Student: The target is a zinc transporter from Desulfobacterales.

Target sequence: MPHDHDHHHDHHHSHDHSHSHDHDHHNDSAPLSLKEQLTTLLGHWVDHNEAHKGNYLTWAERARGGGYDGVSDLLKEIVGLTESVTERLKKAQKEIDTAP

Starting minibinder: GEDEGDGDDEDRELLEEIQAALEEQIADMDEAFGDIEAAIDQYFPDNPELADRIKEFLTEAQKDLRRRAEKLEDEIEEAEE

Tutor: Every structure and binding outcome here is a computational prediction, not a measurement.

Student: What do Q25H, I36L, A61E and R68A do to the starting binder?

Tutor: Predicted binding is weaker. Originally, binder Gln25 hydrogen-bonds to target Tyr56, and binder Arg68 forms a salt bridge with target Glu77. Alanine cannot keep that bridge, but no reliable complex emerges to single out any swap.

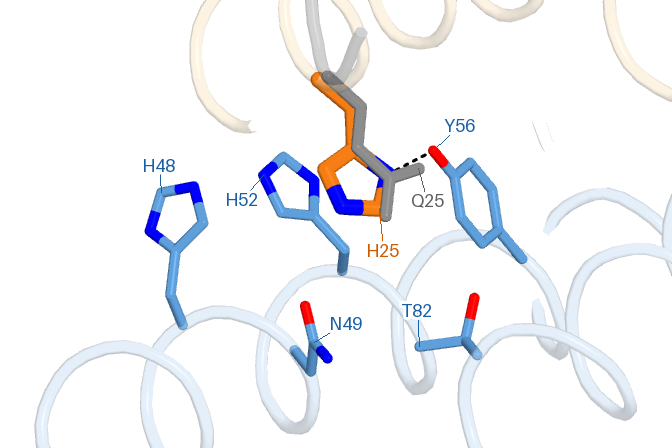
Q25H near target His52 and Tyr56, with the old side chain gray, the new one orange and target residues blue. Each close-up shows one of several predicted models, with close polar atoms joined by dashes; the text follows the consensus of the predictions, so the two can differ.

Student: What about I18K alone?

Tutor: It is predicted to be deleterious. Binder Ile18 rests against target Trp59 and Leu75. The lysine's placement is uncertain, but this hydrophobic patch probably accommodates a charge poorly.

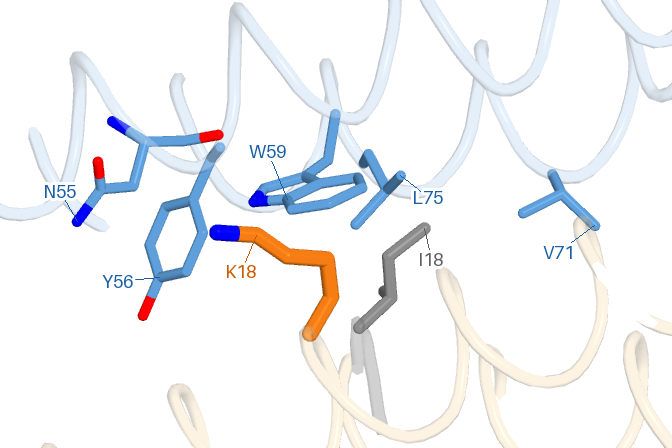
I18K near target Trp59, Val71 and Leu75.

Student: And L15R, L22Y, D28W and M29K?

Tutor: The modelled interaction gets weaker, with no dependable bound arrangement. Binder Leu15, Leu22 and Met29 originally meet target Tyr68, Ile78 and Trp45, respectively. Added charge or bulk may disrupt that packing.

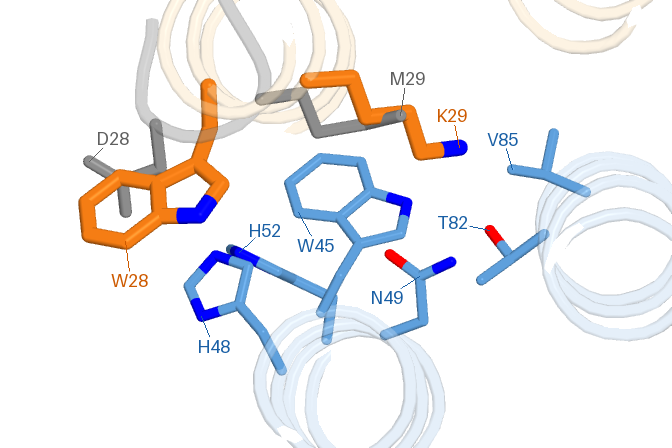
D28W and M29K near target Trp45, His48 and His52.

Student: How does F44S fare?

Tutor: Predicted binding is much stronger, making this the best design so far. The phenylalanine touches target Leu38 and Ile96, while serine has no lasting contact. Binder Leu50 now reaches target Ile96, and binder Phe57 reaches target Leu89. Removing the ring may let the binder's second helix settle better.

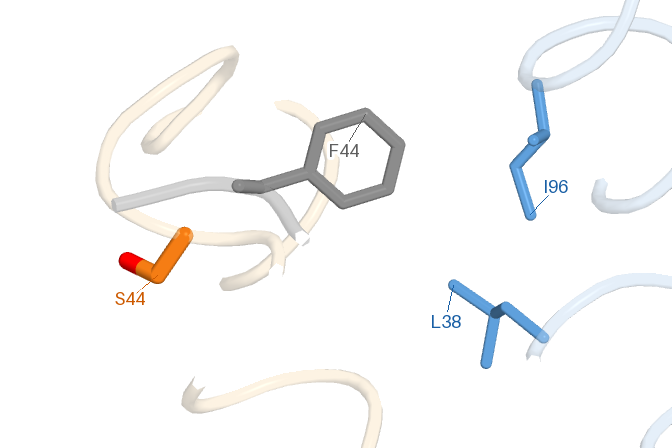
F44S near target Leu38 and Ile96.

Student: Keeping Ser44, what do L15A, D35N, I36D and L50V bring?

Tutor: A far weaker modelled interaction, with no trustworthy geometry. Binder Ile36 normally nestles among target Leu41, Leu42 and Trp45, where burying aspartate is probably costly. Shortening the binder's two leucines could also contribute.

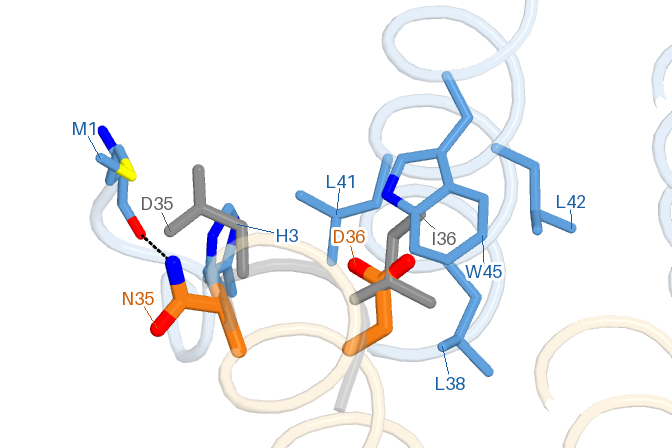
I36D and D35N near target Leu41, Leu42 and Trp45.

Student: What happens with Q25H, A32N, F33Q and D35Q?

Tutor: The modelled interaction gets much stronger, and all four are carried forward. Binder His25 keeps the hydrogen bond to target Tyr56 and adds contact with target Thr82. The binder's Asn32 and Gln33 stay on target Trp45, and its Gln35 on target Leu41. Elsewhere, binder Asp28 gains a hydrogen bond to target His48. These positions evidently accept polar groups, but the credit cannot be divided.

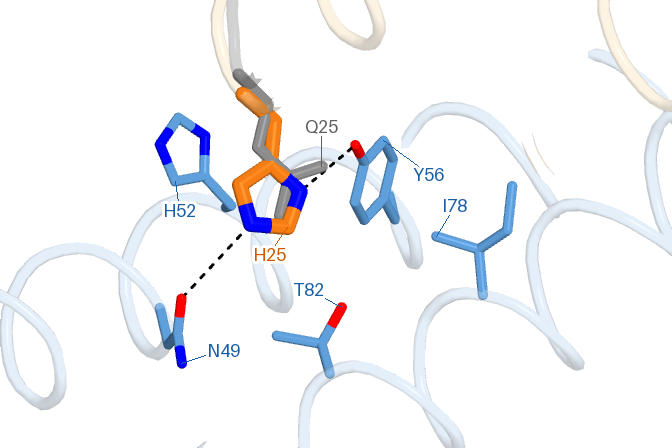
Q25H near target His52, Tyr56 and Thr82.

Student: Next, A39F with Q62Y?

Tutor: Predicted binding is far weaker. Binder Phe39 lies against target Leu34, Gln37, Leu38 and Leu41, which alanine only grazes. However, binder positions 62 and 33 both lose target Trp45, which may outweigh the new packing.

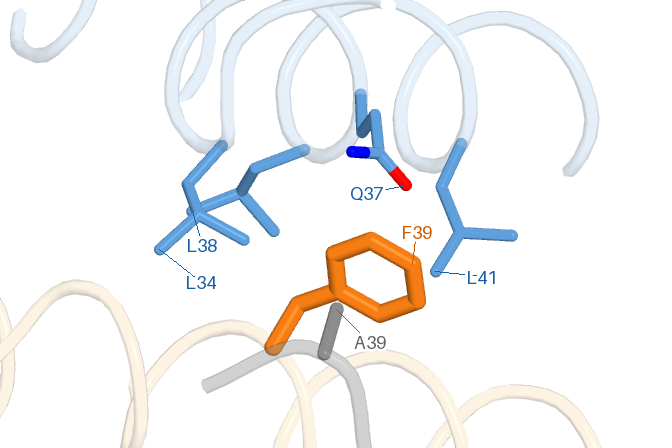
A39F near target Leu34, Gln37, Leu38 and Leu41.

Student: And A21D with E31R?

Tutor: The pair is predicted to be neutral and is not kept. Unlike alanine, binder Asp21 hydrogen-bonds to target His52, Asn55 and Trp59, while binder position 31 still has no stable partner. Binder Asn32 replaces Asp28 in bonding to target His48. The new bonds may only repay the cost of shedding water.

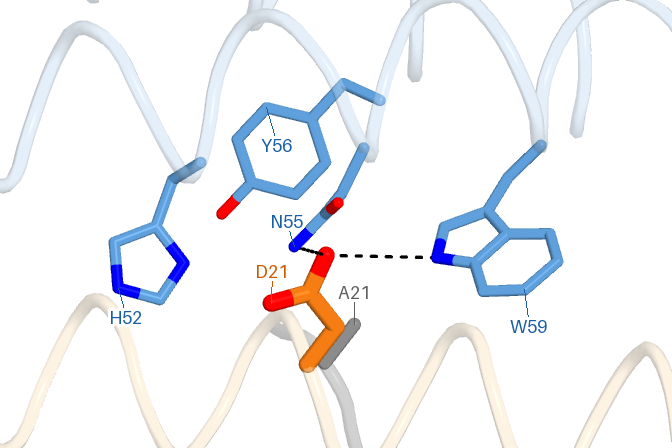
A21D near target His52, Asn55 and Trp59.

Student: What does a round of L14V and A61Q give?

Tutor: Much weaker predicted binding. The shorter binder Val14 keeps target Arg62 but loses Trp59, and binder position 61 shifts from target Arg88 to Val85. Binder Gln62 also leaves target Trp45. Either lost reach or crowding could be responsible.

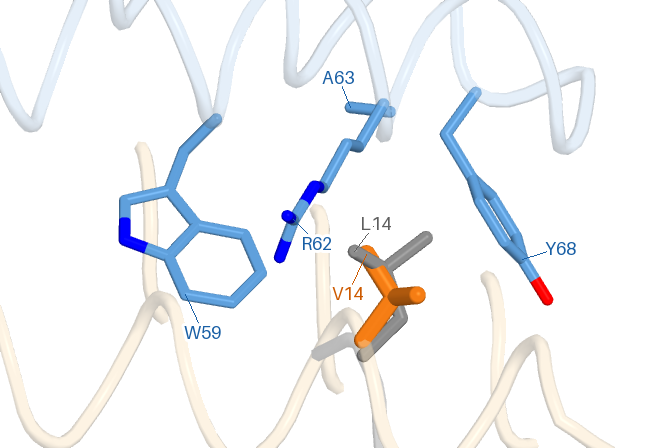
L14V near target Trp59 and Arg62.

Student: How about L15G?

Tutor: The modelled interaction gets weaker. Binder Leu15 leans on target Tyr68, and glycine has no side chain to do so. Its flexibility may also loosen the first helix.

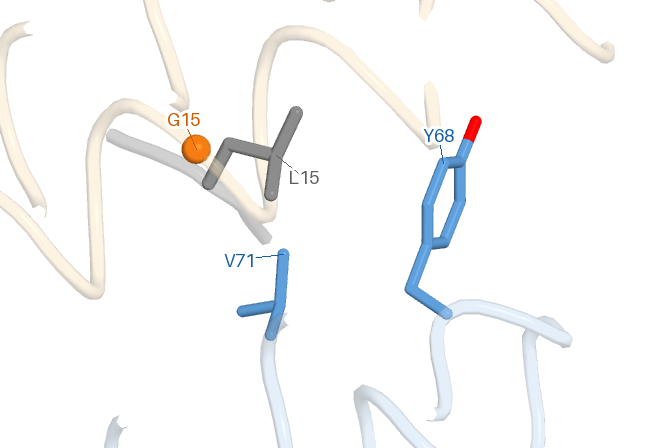
L15G near target Tyr68 and Val71.

Student: What of E24S, H25L, M29R and F57Y?

Tutor: Together they are predicted to be strongly deleterious. Binder Leu25 loses target His52, Thr82 and the hydrogen bond to Tyr56, while binder Arg29 puts a charge beside target Trp45. These changes plausibly outweigh a new hydrogen bond from binder Tyr57 to target Glu95.

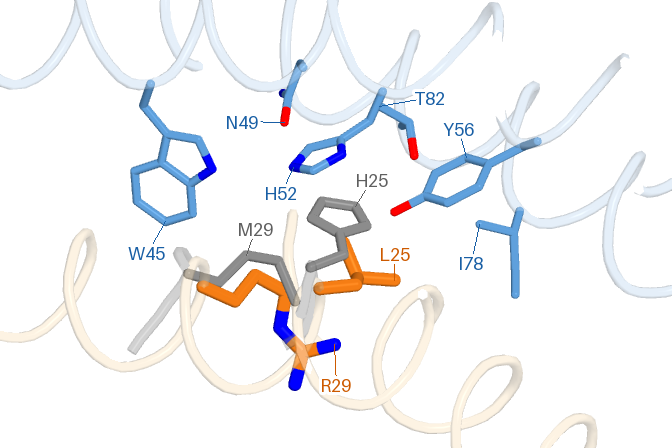
H25L and M29R near target Trp45, His52 and Tyr56.

Student: And Y43L with F57L?

Tutor: Predicted binding is stronger, so this becomes the best design so far. Binder Leu43 retains target Leu34. Binder Leu57 touches target Lys91 and Ala92 as well as Arg88, and binder Arg53 forms a salt bridge with target Glu95. Leucine may fit between the helices better than a ring, though neither swap is tested alone.

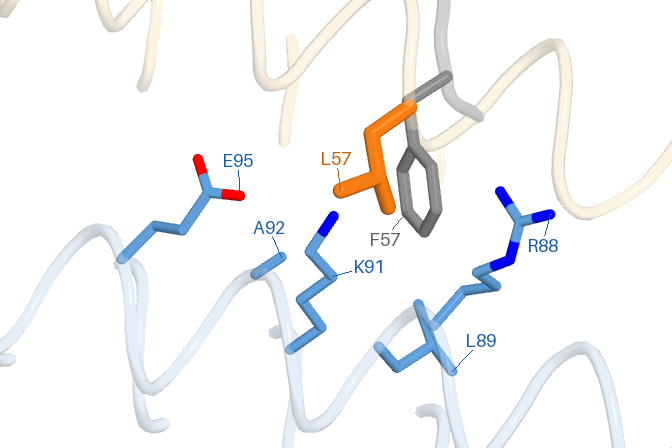
F57L near target Arg88, Lys91 and Ala92.

Student: On that design, what does L50R do?

Tutor: It weakens the modelled interaction. Where leucine makes only glancing contact, arginine hydrogen-bonds to the backbone of target Glu95 and touches Ala99. But binder Ile54 loses target Ala92 and binder Leu57 loses target Arg88, suggesting that the bond comes at the expense of nearby packing.

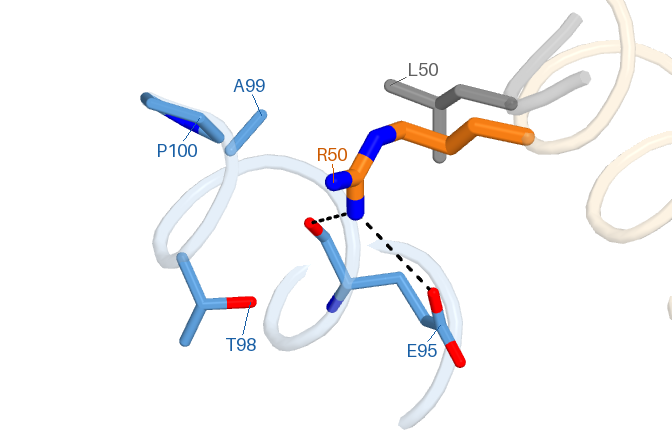
L50R near target Glu95 and Ala99.

Student: What about A39L?

Tutor: Predicted binding is essentially unchanged, so alanine stays. Leucine extends the contact from target Leu38 to Leu34, Gln37 and Leu41, while binder Gln35 loses target Leu41. There seems to be room for bulk here, but little reward.

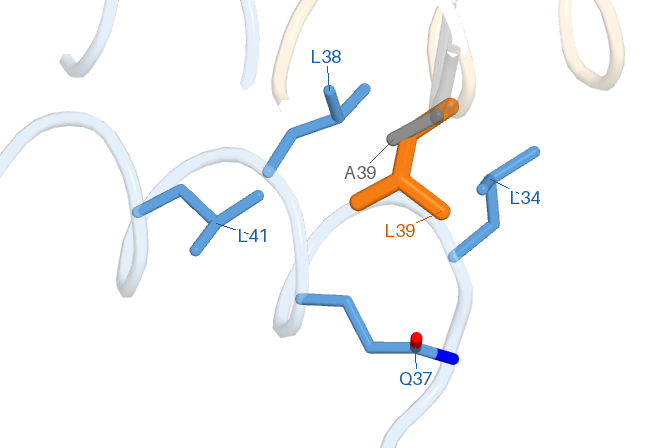
A39L near target Leu34, Gln37, Leu38 and Leu41.

Student: How do H25Y, D28L, Q42I and D46Y fare?

Tutor: The modelled interaction gets far weaker. Binder Tyr25 hydrogen-bonds to target Asn49 and Thr82 instead of Tyr56, and binder Leu28 cannot keep aspartate's bonds to target His48 and His52. Disturbing this polar network may be the cause, despite new contacts from binder Tyr46 around target Pro31.

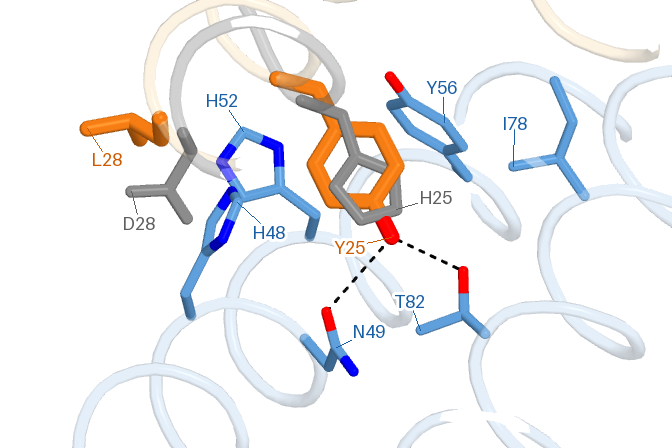
H25Y and D28L near target His48, His52 and Tyr56.

Student: And M29S with L50R?

Tutor: This round is predicted to be deleterious. Binder Ser29 still touches target Trp45, though with less nonpolar surface than methionine, and binder Arg50 meets target Ala99. Since L50R is unfavorable alone, serine's share is unclear.

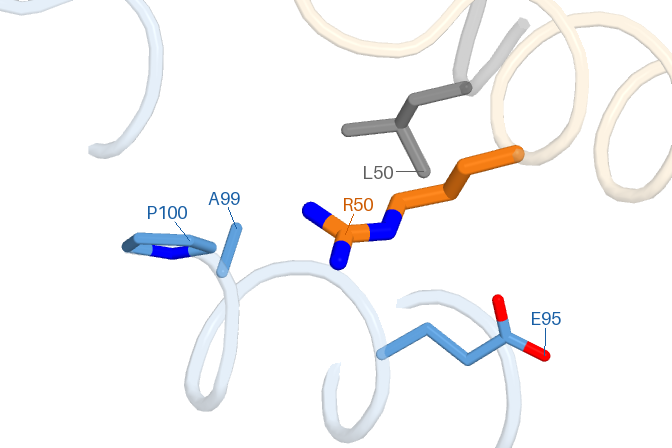
L50R near target Glu95, Ala99 and Pro100.

Student: Which design is best overall?

Tutor: The one carrying Q25H, A32N, F33Q, D35Q, Y43L, F44S and F57L. Its predicted binding is much stronger than the starting design's, and its interface is modelled with confidence.

Final sequence: GEDEGDGDDEDRELLEEIQAALEEHIADMDENQGQIEAAIDQLSPDNPELADRIKELLTEAQKDLRRRAEKLEDEIEEAEE

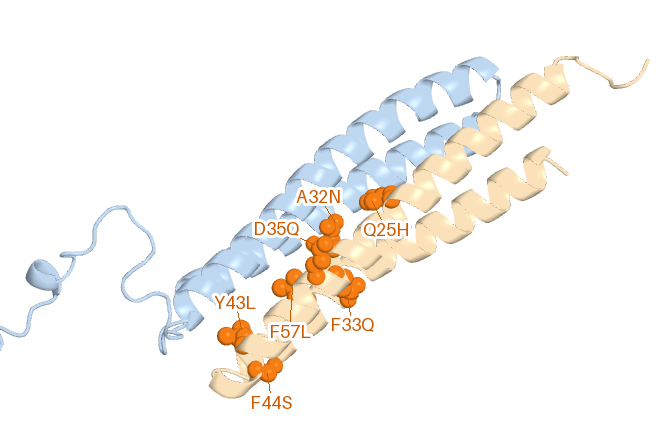
The final complex, with the target pale blue, the binder pale orange and the changed side chains as orange spheres.

Student: So what does this target want from a binder?

Tutor: The predictions favor two helices with hydrophobic contacts flanking a polar center. On the first, binder Leu14, Leu15 and Ile18 cover the patch around target Trp59 and Tyr68, while binder Met29 and Ile36 meet target Trp45. Between them, binder His25 and Asp28 supply hydrogen bonds to target Tyr56, His48 and His52. Amide side chains suit binder positions 32, 33, 35 and 62.

The favored design also has leucines at binder positions 43 and 57, salt bridges from binder Arg53 and Arg68 to target Glu95 and Glu77, and a small serine at 44, the only gain traced to a single swap.

The predictions argue against lysine at binder position 18, glycine at 15 and arginine at 50. Less certainly, because those swaps come in groups, they disfavor charge at 29 or 36 and replacing His25 or Asp28. Extra contacts alone do not ensure stronger predicted binding, especially when existing ones are displaced.